The target is a protein from a Poribacteria bacterium, annotated as containing a glycosyltransferase 61 catalytic domain; the sequence below may be just one domain of it. Glycosyltransferases transfer sugar units onto acceptor molecules. The binder is a 77-residue minibinder. Everything here is computed, not measured: a structure prediction model supplies the poses, and its interface score, not an assay, decides how each mutant is labelled.

Target sequence: MQAQPAVADKIRNIRCLISKIELGPTLDLRRIFVLRGLVRRRMLMNEKELAYMLVKDFGFSVVNPGKLDIKGQVRHFRNARVIVGVHGGALTNALFANNLKALIEINTVMYRPHLAGISSQLNARHFCLAAKPLAIQEGATYNEYDQNMEIDLHTARAFFRDLFGGKWA

Starting binder sequence: MSYDEKFLILFYPGGELFLPMSDDNKDRVRYIIEAVKSLRKSGGKVKDLELEISSSYSEESKKILRELLKKLEEEEE

Structure prediction before any mutation:
């Protein structure tokens, strides 16, 4: 992406502004699953099941940044090392992390480079876990931005097991 | 070891795309074609992708999937 200088500049400006915010105590949330809140498009229909598995089996904390002001968002994400969520604006909270190791976005099989720029600026690994679209059927125009989806929990479990088992450490 | 999982991974500049698991090569082919269509809409090229196929796939399946990616790349010439 040769046009990425504008994205990189925006990211640097945002991080500079954030560095000027006086924070109280930060939270020690190292593994965060990001909720999108109430969303009517591109919903992960088994989001609760995924979140439960991540909390129970992999020690994730669930955060809904839409319920937080900017200070709260920074406090929650400052110490994040792994951030997981459905593709969307809520994942830009990754910008608040000082030592992010991996950003994992969930979407259908679409290649979406927008958030990869954040991972690049933070020197974090960028993973996409493709979910199966919950179909618009025969005769419908494919609309990759509007499809609801469902992630295969076996695939997700295997991915996180390998991730935390040292495959990329 | 956990390497016997049937992962199918597209490495692209800036990240790794883990495709949905399936036991059916028709699904795997469809997922790769859809991912490539999306890549091309974003200005990306297949020549910049690398496909990783878990060792647990049959040699026939690996051949089918690697040939698919090669054909998709040839379309861009």
């Amino acid at each position: 992406m040769q046009a990425q200088p504008a994205v990189a500049d925006k990211i640097r400006n945002i991080r500079c502004l954030i560095s000027k915010i006086e924070l109280g105590p930060t939270l020690d949330l190292r593994r965060i699953f990001v909720l999108r809140g109430l969303v009517r498009r591109r919903m992960l229909m088994n989001e609760k099941e995924l979140a439960y598995m991540l909390v129970k089996d992999f020690g994730f904390s669930v955060v809904n940044p839409g319920k937080l002001d900017i200070k709260g968002q920074v406090r929650h994400f400052r110490n994040a090392r792994v951030i997981v969520g459905v593709h969307g604006g809520a994942l830009t909270n990754a910008l608040f992390a000082n030592n992010l190791k991996a950003l994992i976005e969930i979407n259908t099989v679409m290649y979406r480079p927008h958030l990869a720029g954040i991972s690049s600026q933070l020197n974090a690994r960028h993973f996409c876990l493709a979910a199966k679209p919950l179909a618009i059927q025969e005769g419908a125009t494919y609309n990759e931005y509007d499809q609801n989806m469902e992630i295969d929990l076996h695939t997700a479990r295997a991915f996180f097991r390998d991730l935390f088992g040292g495959k990329w450490a | 070891m956990s390497y016997d999982e049937k992962f199918l991974i597209l490495f692209y500049p800036g990240g790794e795309l883990f495709l949905p698991m399936s036991d059916d090569n028709k699904d795997r082919v469809r997922y790769i074609i859809e991912a490539v269509k999306s890549l091309r809409k974003s200005g990306g090229k297949v020549k910049d992708l690398e496909l990783e196929i878990s060792s647990s796939y049959s040699e026939e399946s690996k051949k089918i999937l690697r040939e698919l990616l090669k054909k998709l790349e040839e379309e861009e010439e």

The site centers on a target strand, R125 to A130, which is mostly greasy (F127, C128, L129, A130) with a positive charge at R125. On one side sits a loop with V109, M110 and Y111, and near it the acidic E144. On the other is a helical patch with A158, F159 and D162, plus W168 near the chain's end. In the starting model, the binder's second strand (around E16 to F18) pairs with the target strand, its first helix (around Y31 to S42) covers the Y111 side, and its F7 loop reaches the A158/F159 side.

Each mutant below is built on the current lead, so try guessing the result before reading on.

## Mutant 1: Y31->L + S38->R

Both substitutions sit on the binder's first helix. Y31 makes only slight contact with the target's V109 and K132. S38 packs against M110 and Y111, and its side chain hydrogen-bonds to the backbone of Y111.

The prediction renders this binder far less sticky toward the target, so the starting design stays the lead. The model no longer settles on a trustworthy pose, leaving no new contacts to read. Arginine is much larger than serine and charged, which may crowd the spot by Y111, but the pair can't be separated here.

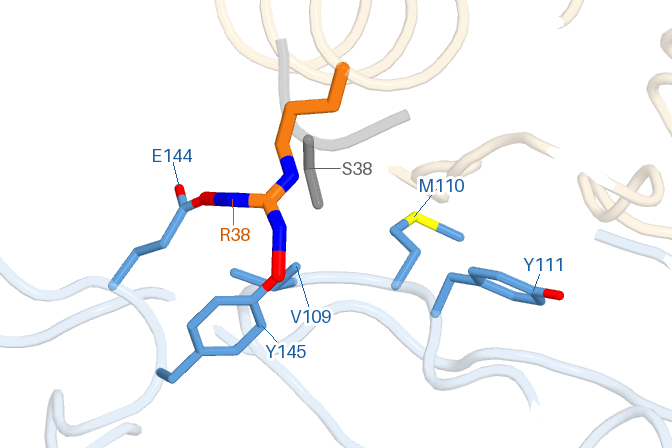
Close-up of S38->R, with target residues V109, M110, Y111, E144 and Y145. Each close-up shows one of several predicted models, with close polar atoms joined by dashes; only those that persist from model to model count as bonds in the text.

## Mutant 2: E16->D

E16 is on the binder's second strand. Its side chain forms a salt bridge with the target's R125 and packs on F127, while its backbone pairs with H126 and C128.

Predicted affinity: a large decline from the current lead, which is kept. There is no reliable pose to inspect. Aspartate keeps the negative charge but is one carbon shorter, so side-chain length probably matters for reaching R125.

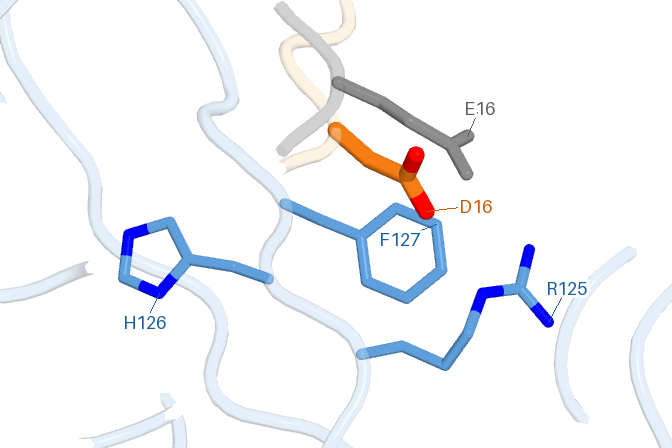
Close-up of E16->D, laid onto the earlier design's pose, with target residues R125, H126 and F127.

## Mutant 3: Y31->P

This is the helix position from the first mutant, now changed alone. Y31 still has only its light contact with V109 and K132.

It seems that this variant would bind the target much more weakly than the current lead, going by the model, and the lead doesn't change. Again the predicted placement can't be trusted. Proline disrupts helices, so the likely damage is to the binder's own fold rather than to one contact.

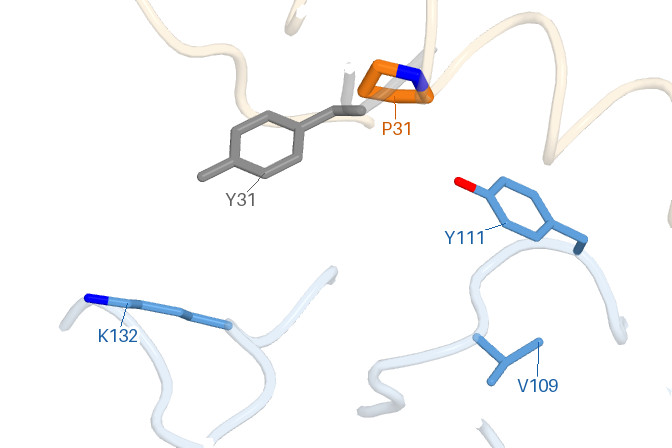
Close-up of Y31->P, with target residues V109, Y111 and K132.

## Mutant 4: G15->N

G15 is on the second strand, next to E16. Having no side chain, it just grazes the target's H126.

If this substitution is engineered in, the target is expected to find the binder a far looser partner. The current lead stands. The model offers no dependable interface for the mutant. Asparagine brings both bulk and polarity to a tight spot beside H126, and either could be the problem.

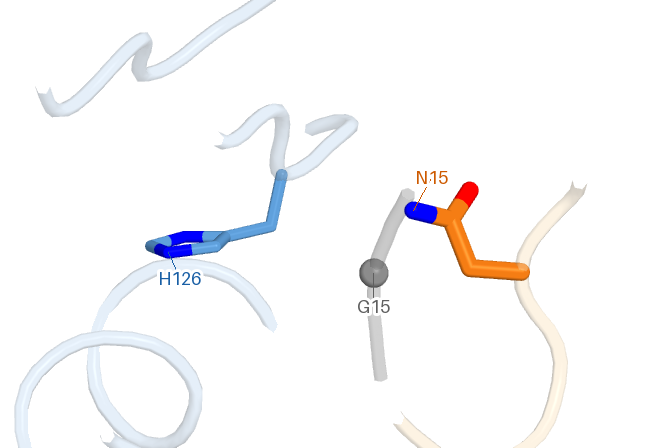
Close-up of G15->N, laid onto the earlier design's pose, with target residue H126.

## Mutant 5: L39->E

L39 is on the first helix and packs against the target's Y111.

The complex with this mutant is predicted to be far less tight than the current lead's, so the change is dropped. No confident arrangement survives. A plausible reason is that the substitution trades a greasy side chain for a charged one against an aromatic ring, with no positive partner recorded there.

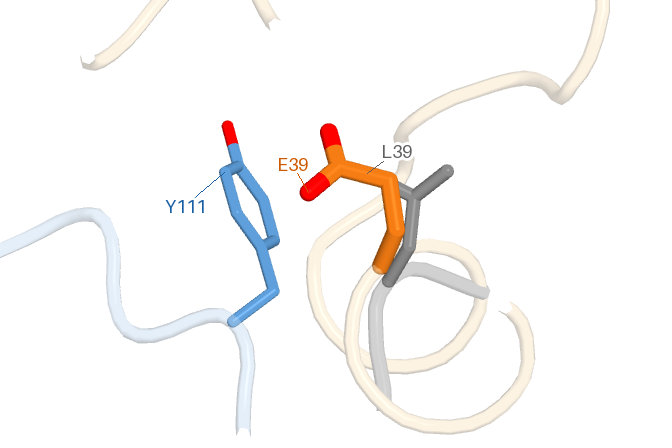
Close-up of L39->E, laid onto the earlier design's pose, with target residue Y111.

## Mutant 6: G15->A + L17->M

Both positions are on the second strand. G15 grazes H126, and L17 packs on C128 of the target.

The prediction renders this binder far stickier toward the target, and the double mutant becomes the current lead. A15 now packs properly on H126, and M17 covers V109 as well as C128. Some contacts vanish elsewhere: E5 with A158, L19 with V109, S38 with Y111. Small, greasy additions along this strand seem to suit the site, though the pair doesn't tell us which substitution matters more.

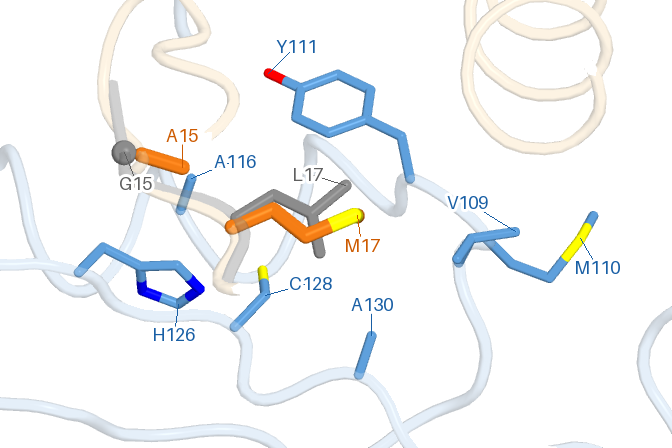
Close-up of L17->M and G15->A, with target residues V109, M110, Y111, A116, H126, C128 and A130.

## Mutant 7: A35->L

A35 is on the first helix, where its small side chain packs on the target's V109.

Predicted affinity: a steep decline from the current lead, which carries on unchanged. The model loses its confident pose. Leucine is just as greasy as alanine but considerably bigger, so lack of room between helix and target is the likeliest explanation.

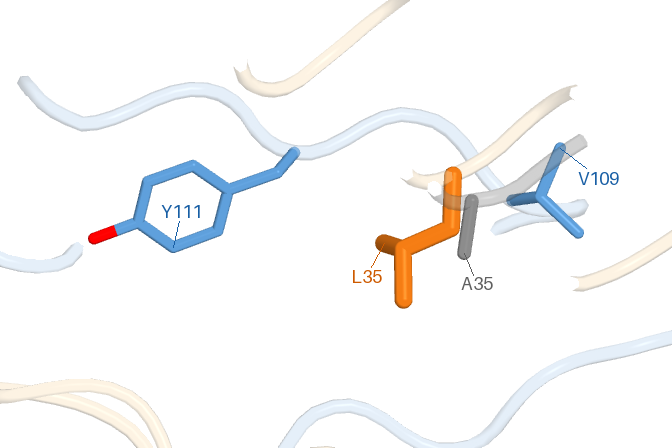
Close-up of A35->L, with target residues V109 and Y111.

## Mutant 8: Y12->F

Y12 is on the binder's first strand and packs on the target's Y111. The substitution removes only its hydroxyl group.

By the model's estimate, this variant binds the target more strongly than the current lead, and it takes over as lead. F12 still packs on Y111, while L19 regains V109, and S38 and S42 both pack on Y111. The old hydroxyl had no recorded polar partner on the target, so losing it may simply suit a greasy, aromatic contact.

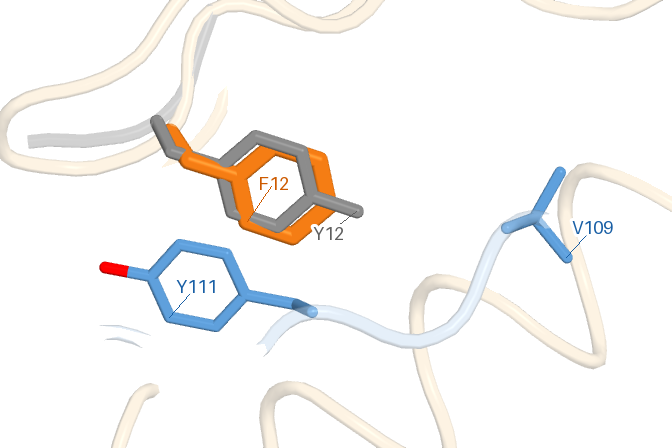
Close-up of Y12->F, with target residues V109 and Y111.

## Mutant 9: S38->W

S38 packs on M110 and Y111, and its side chain hydrogen-bonds to the backbone of Y111.

If this substitution is engineered in, the target is expected to find the binder an essentially unchanged partner. The current lead is kept. W38 holds on to M110 and reaches E144 and Y145, but the hydrogen bond and the Y111 packing go, and S42 loses Y111 too. The larger surface probably just offsets those losses.

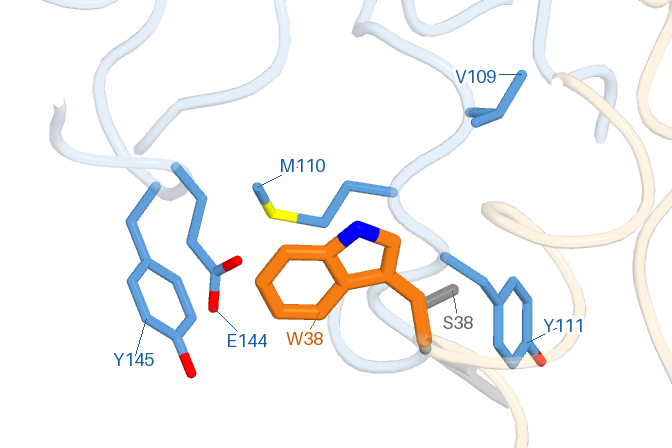
Close-up of S38->W, with target residues V109, M110, Y111, E144 and Y145.

## Mutant 10: L39->M

Back to L39, the helix residue resting on the target's Y111.

The complex is predicted to be about as tight as the current lead's, so the lead keeps its leucine. M39 packs on Y111 just as L39 does. Elsewhere, F7 picks up T155 and L19 drops V109. Leucine and methionine are both greasy and similar in size, which likely explains the tie.

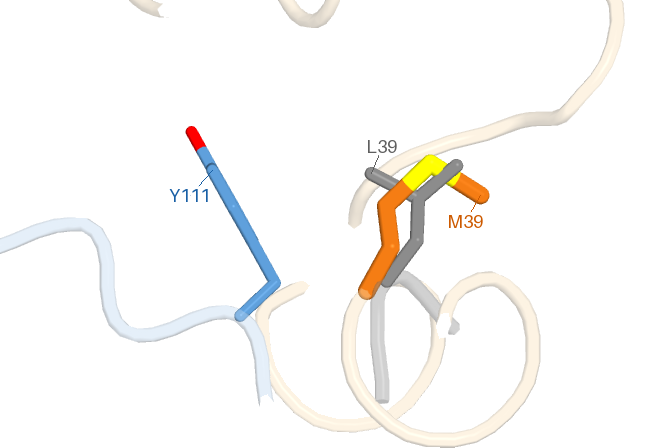
Close-up of L39->M, with target residue Y111.

## Mutant 11: P13->A + Y31->R

P13 sits in a loop, and its backbone hydrogen-bonds to the target's Y111. Y31, on the first helix, now packs on V109.

The prediction renders this binder far less sticky toward the target, and the current lead survives. No usable pose comes out. Arginine puts a charge where an aromatic ring met greasy V109, which may hurt, but P13->A came along with it and could share the blame.

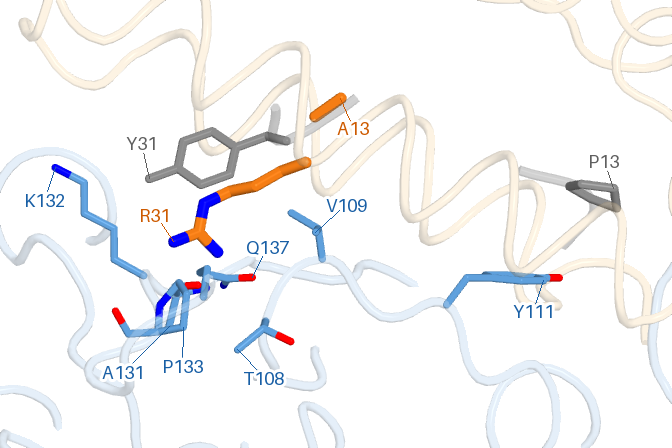
Close-up of Y31->R and P13->A, laid onto the earlier design's pose, with target residues T108, V109, Y111, A131, K132, P133 and Q137.

## Mutant 12: F18->W + L19->Y

F18, on the second strand, packs on the target's F127, F159 and W168, and its backbone pairs with C128 and A130. L19, just after it, packs on V109.

Predicted affinity: a large decline from the current lead, which remains in place. This time there are contacts to read. W18 keeps the backbone pairing, F159 and W168, and adds L129, but loses F127. Y19 touches V109 and A130. Further away, F7 loses W168, M17 loses V109, and K41 loses its salt bridge with E144. Two bulkier side chains in a row may push neighbors out of place, though neither is tested alone.

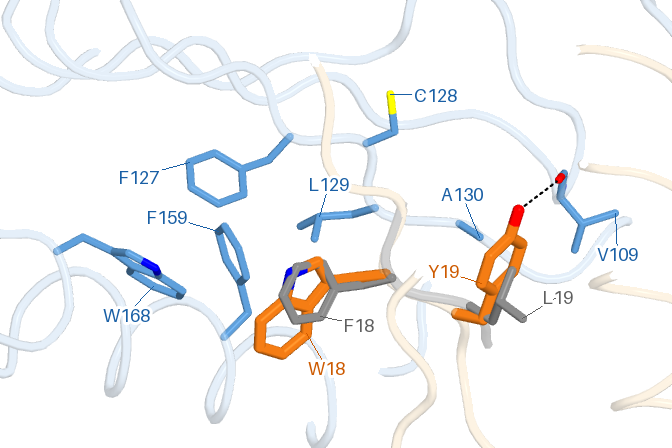
Close-up of F18->W and L19->Y, with target residues V109, F127, C128, L129, A130, F159 and W168.

## Mutant 13: F7->Y

F7 sits in a binder loop and packs on the target's A158, F159 and W168. The substitution adds a hydroxyl to the ring.

The model suggests this variant binds the target more strongly than the current lead, and it becomes the new lead. The Y7 side chain hydrogen-bonds to the backbone of A158 and F159 and to D162, and it packs on D162 and W168. M17 gives up a contact with Y111. The added hydroxyl probably pays because polar partners are within reach here.

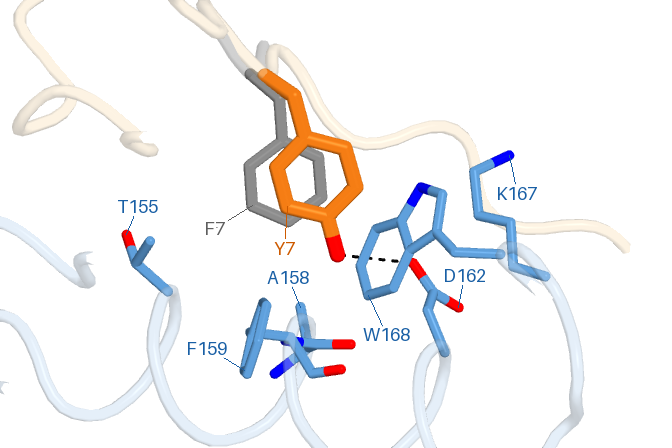
Close-up of F7->Y, with target residues T155, A158, F159, D162, K167 and W168.

## Mutant 14: E16->D

The same substitution as in mutant 2, now on a different background. E16 still bridges to R125, packs on F127 and pairs through its backbone with H126 and C128.

If it is engineered into this lead, the target is expected to find the binder a looser partner, so E16 stays. D16 is modelled with every one of those contacts intact, so the contacts don't explain the drop. The shorter side chain may hold them less comfortably, but that is a guess.

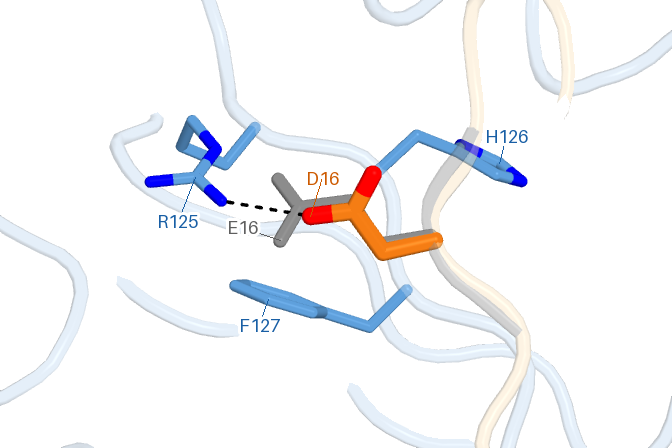
Close-up of E16->D, with target residues R125, H126 and F127.

## Mutant 15: F18->D

F18 packs on F127, F159 and W168 of the target, with its backbone paired to C128 and A130.

The complex is predicted to be far less tight than the current lead's, and the substitution is discarded. The model finds no credible pose. Placing a negative charge among three aromatic side chains, in place of a greasy ring, is the probable cause.

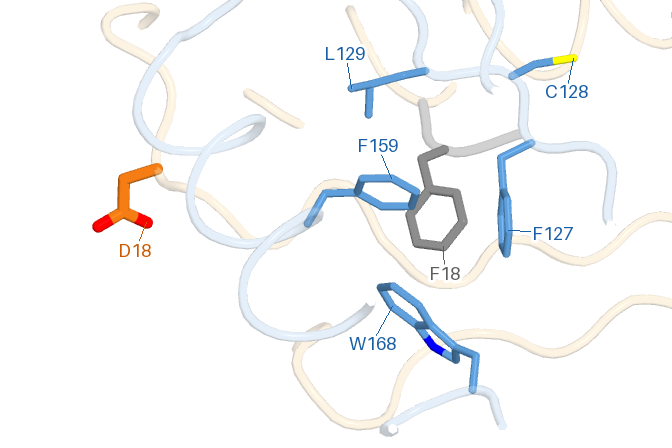
Close-up of F18->D, laid onto the earlier design's pose, with target residues F127, C128, L129, F159 and W168.

## Mutant 16: E16->D + F18->Q

E16 has its salt bridge with R125, and F18 its aromatic neighbors F127, F159 and W168. Both also pair with the target strand through their backbones.

The prediction renders this binder far less sticky toward the target, so the current lead holds. D16 keeps all the contacts of E16. Q18 keeps its backbone pairing but packs only on L129. Y7 loses its hydrogen bonds to A158 and D162, while Y3 gains H154. On this same lead E16->D alone brought a smaller predicted drop, so the polar glutamine probably adds to the harm.

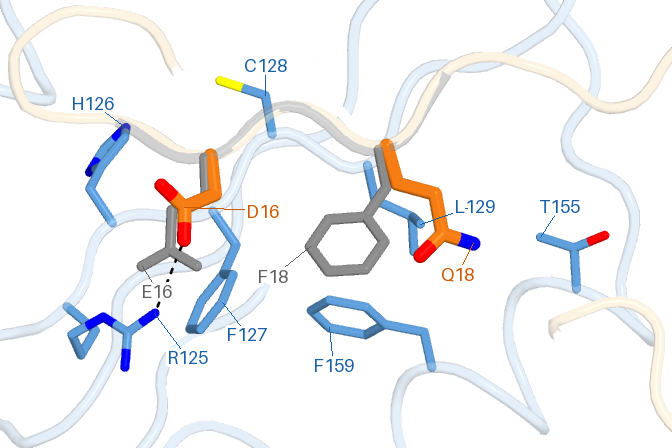
Close-up of F18->Q and E16->D, with target residues R125, H126, F127, C128, L129, T155 and F159.

## Mutant 17: K41->N

K41, on the first helix, forms a salt bridge with the target's E144.

Predicted affinity: no real departure from the current lead, which keeps its lysine. N41 has no steady contact with the target. Losing the salt bridge appears to cost little, perhaps because K37 on the same helix also pairs with E144 in the lead's model.

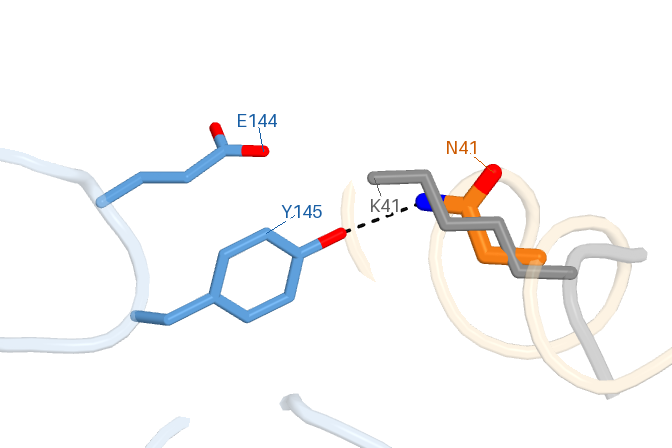
Close-up of K41->N, with target residues E144 and Y145.

## Where the design ends up

The best design overall is the F7->Y mutant, which carries four substitutions relative to the start: F7->Y, Y12->F, G15->A and L17->M. It is predicted to bind far better than the starting design, with a confidently modelled interface. Whether it really binds is unknown.

Final binder sequence: MSYDEKYLILFFPGAEMFLPMSDDNKDRVRYIIEAVKSLRKSGGKVKDLELEISSSYSEESKKILRELLKKLEEEEE

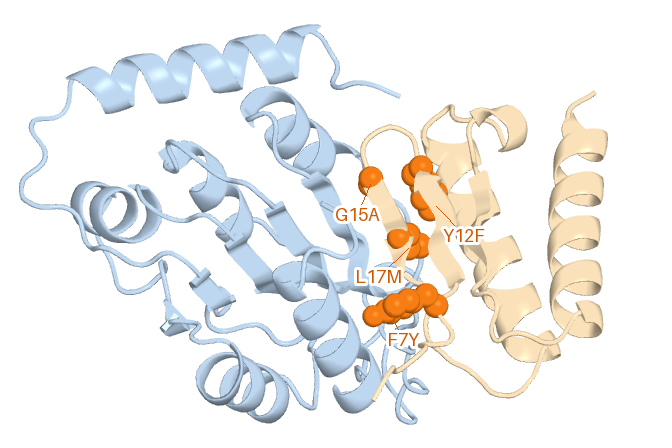
The whole final complex, with the target in pale blue, the binder in pale orange, and the side chains that differ from the start as orange spheres.

## What this target wants from a binder

The predictions favor a binder whose second strand lies along the target's 125 to 130 strand. Position 16 wants glutamate facing R125; aspartate lowered the prediction on both backgrounds where it was tried alone. Position 18 wants a greasy aromatic among F127, F159 and W168. Aspartate there fared badly by itself, and glutamine and tryptophan did so in pairs, so the case against those two is less certain. Small alanine at 15 and flexible, greasy methionine at 17 look good together, while asparagine at 15 does not.

Around Y111, the predictions favor phenylalanine at 12 and a greasy residue at 39, where leucine and methionine are interchangeable but glutamate is not. Position 35 should stay small. Keep tyrosine at 31: proline failed alone, and leucine and arginine failed in company. Position 38 tolerates either serine or tryptophan, while arginine was tried only alongside another change.

At position 7, tyrosine is favored because it combines an aromatic ring with hydrogen bonds near D162. The lysine at 41 looks optional.

In short, match the greasy surfaces with greasy side chains, save charge for R125 and E144, and avoid extra bulk where the helix and strand sit close to the target.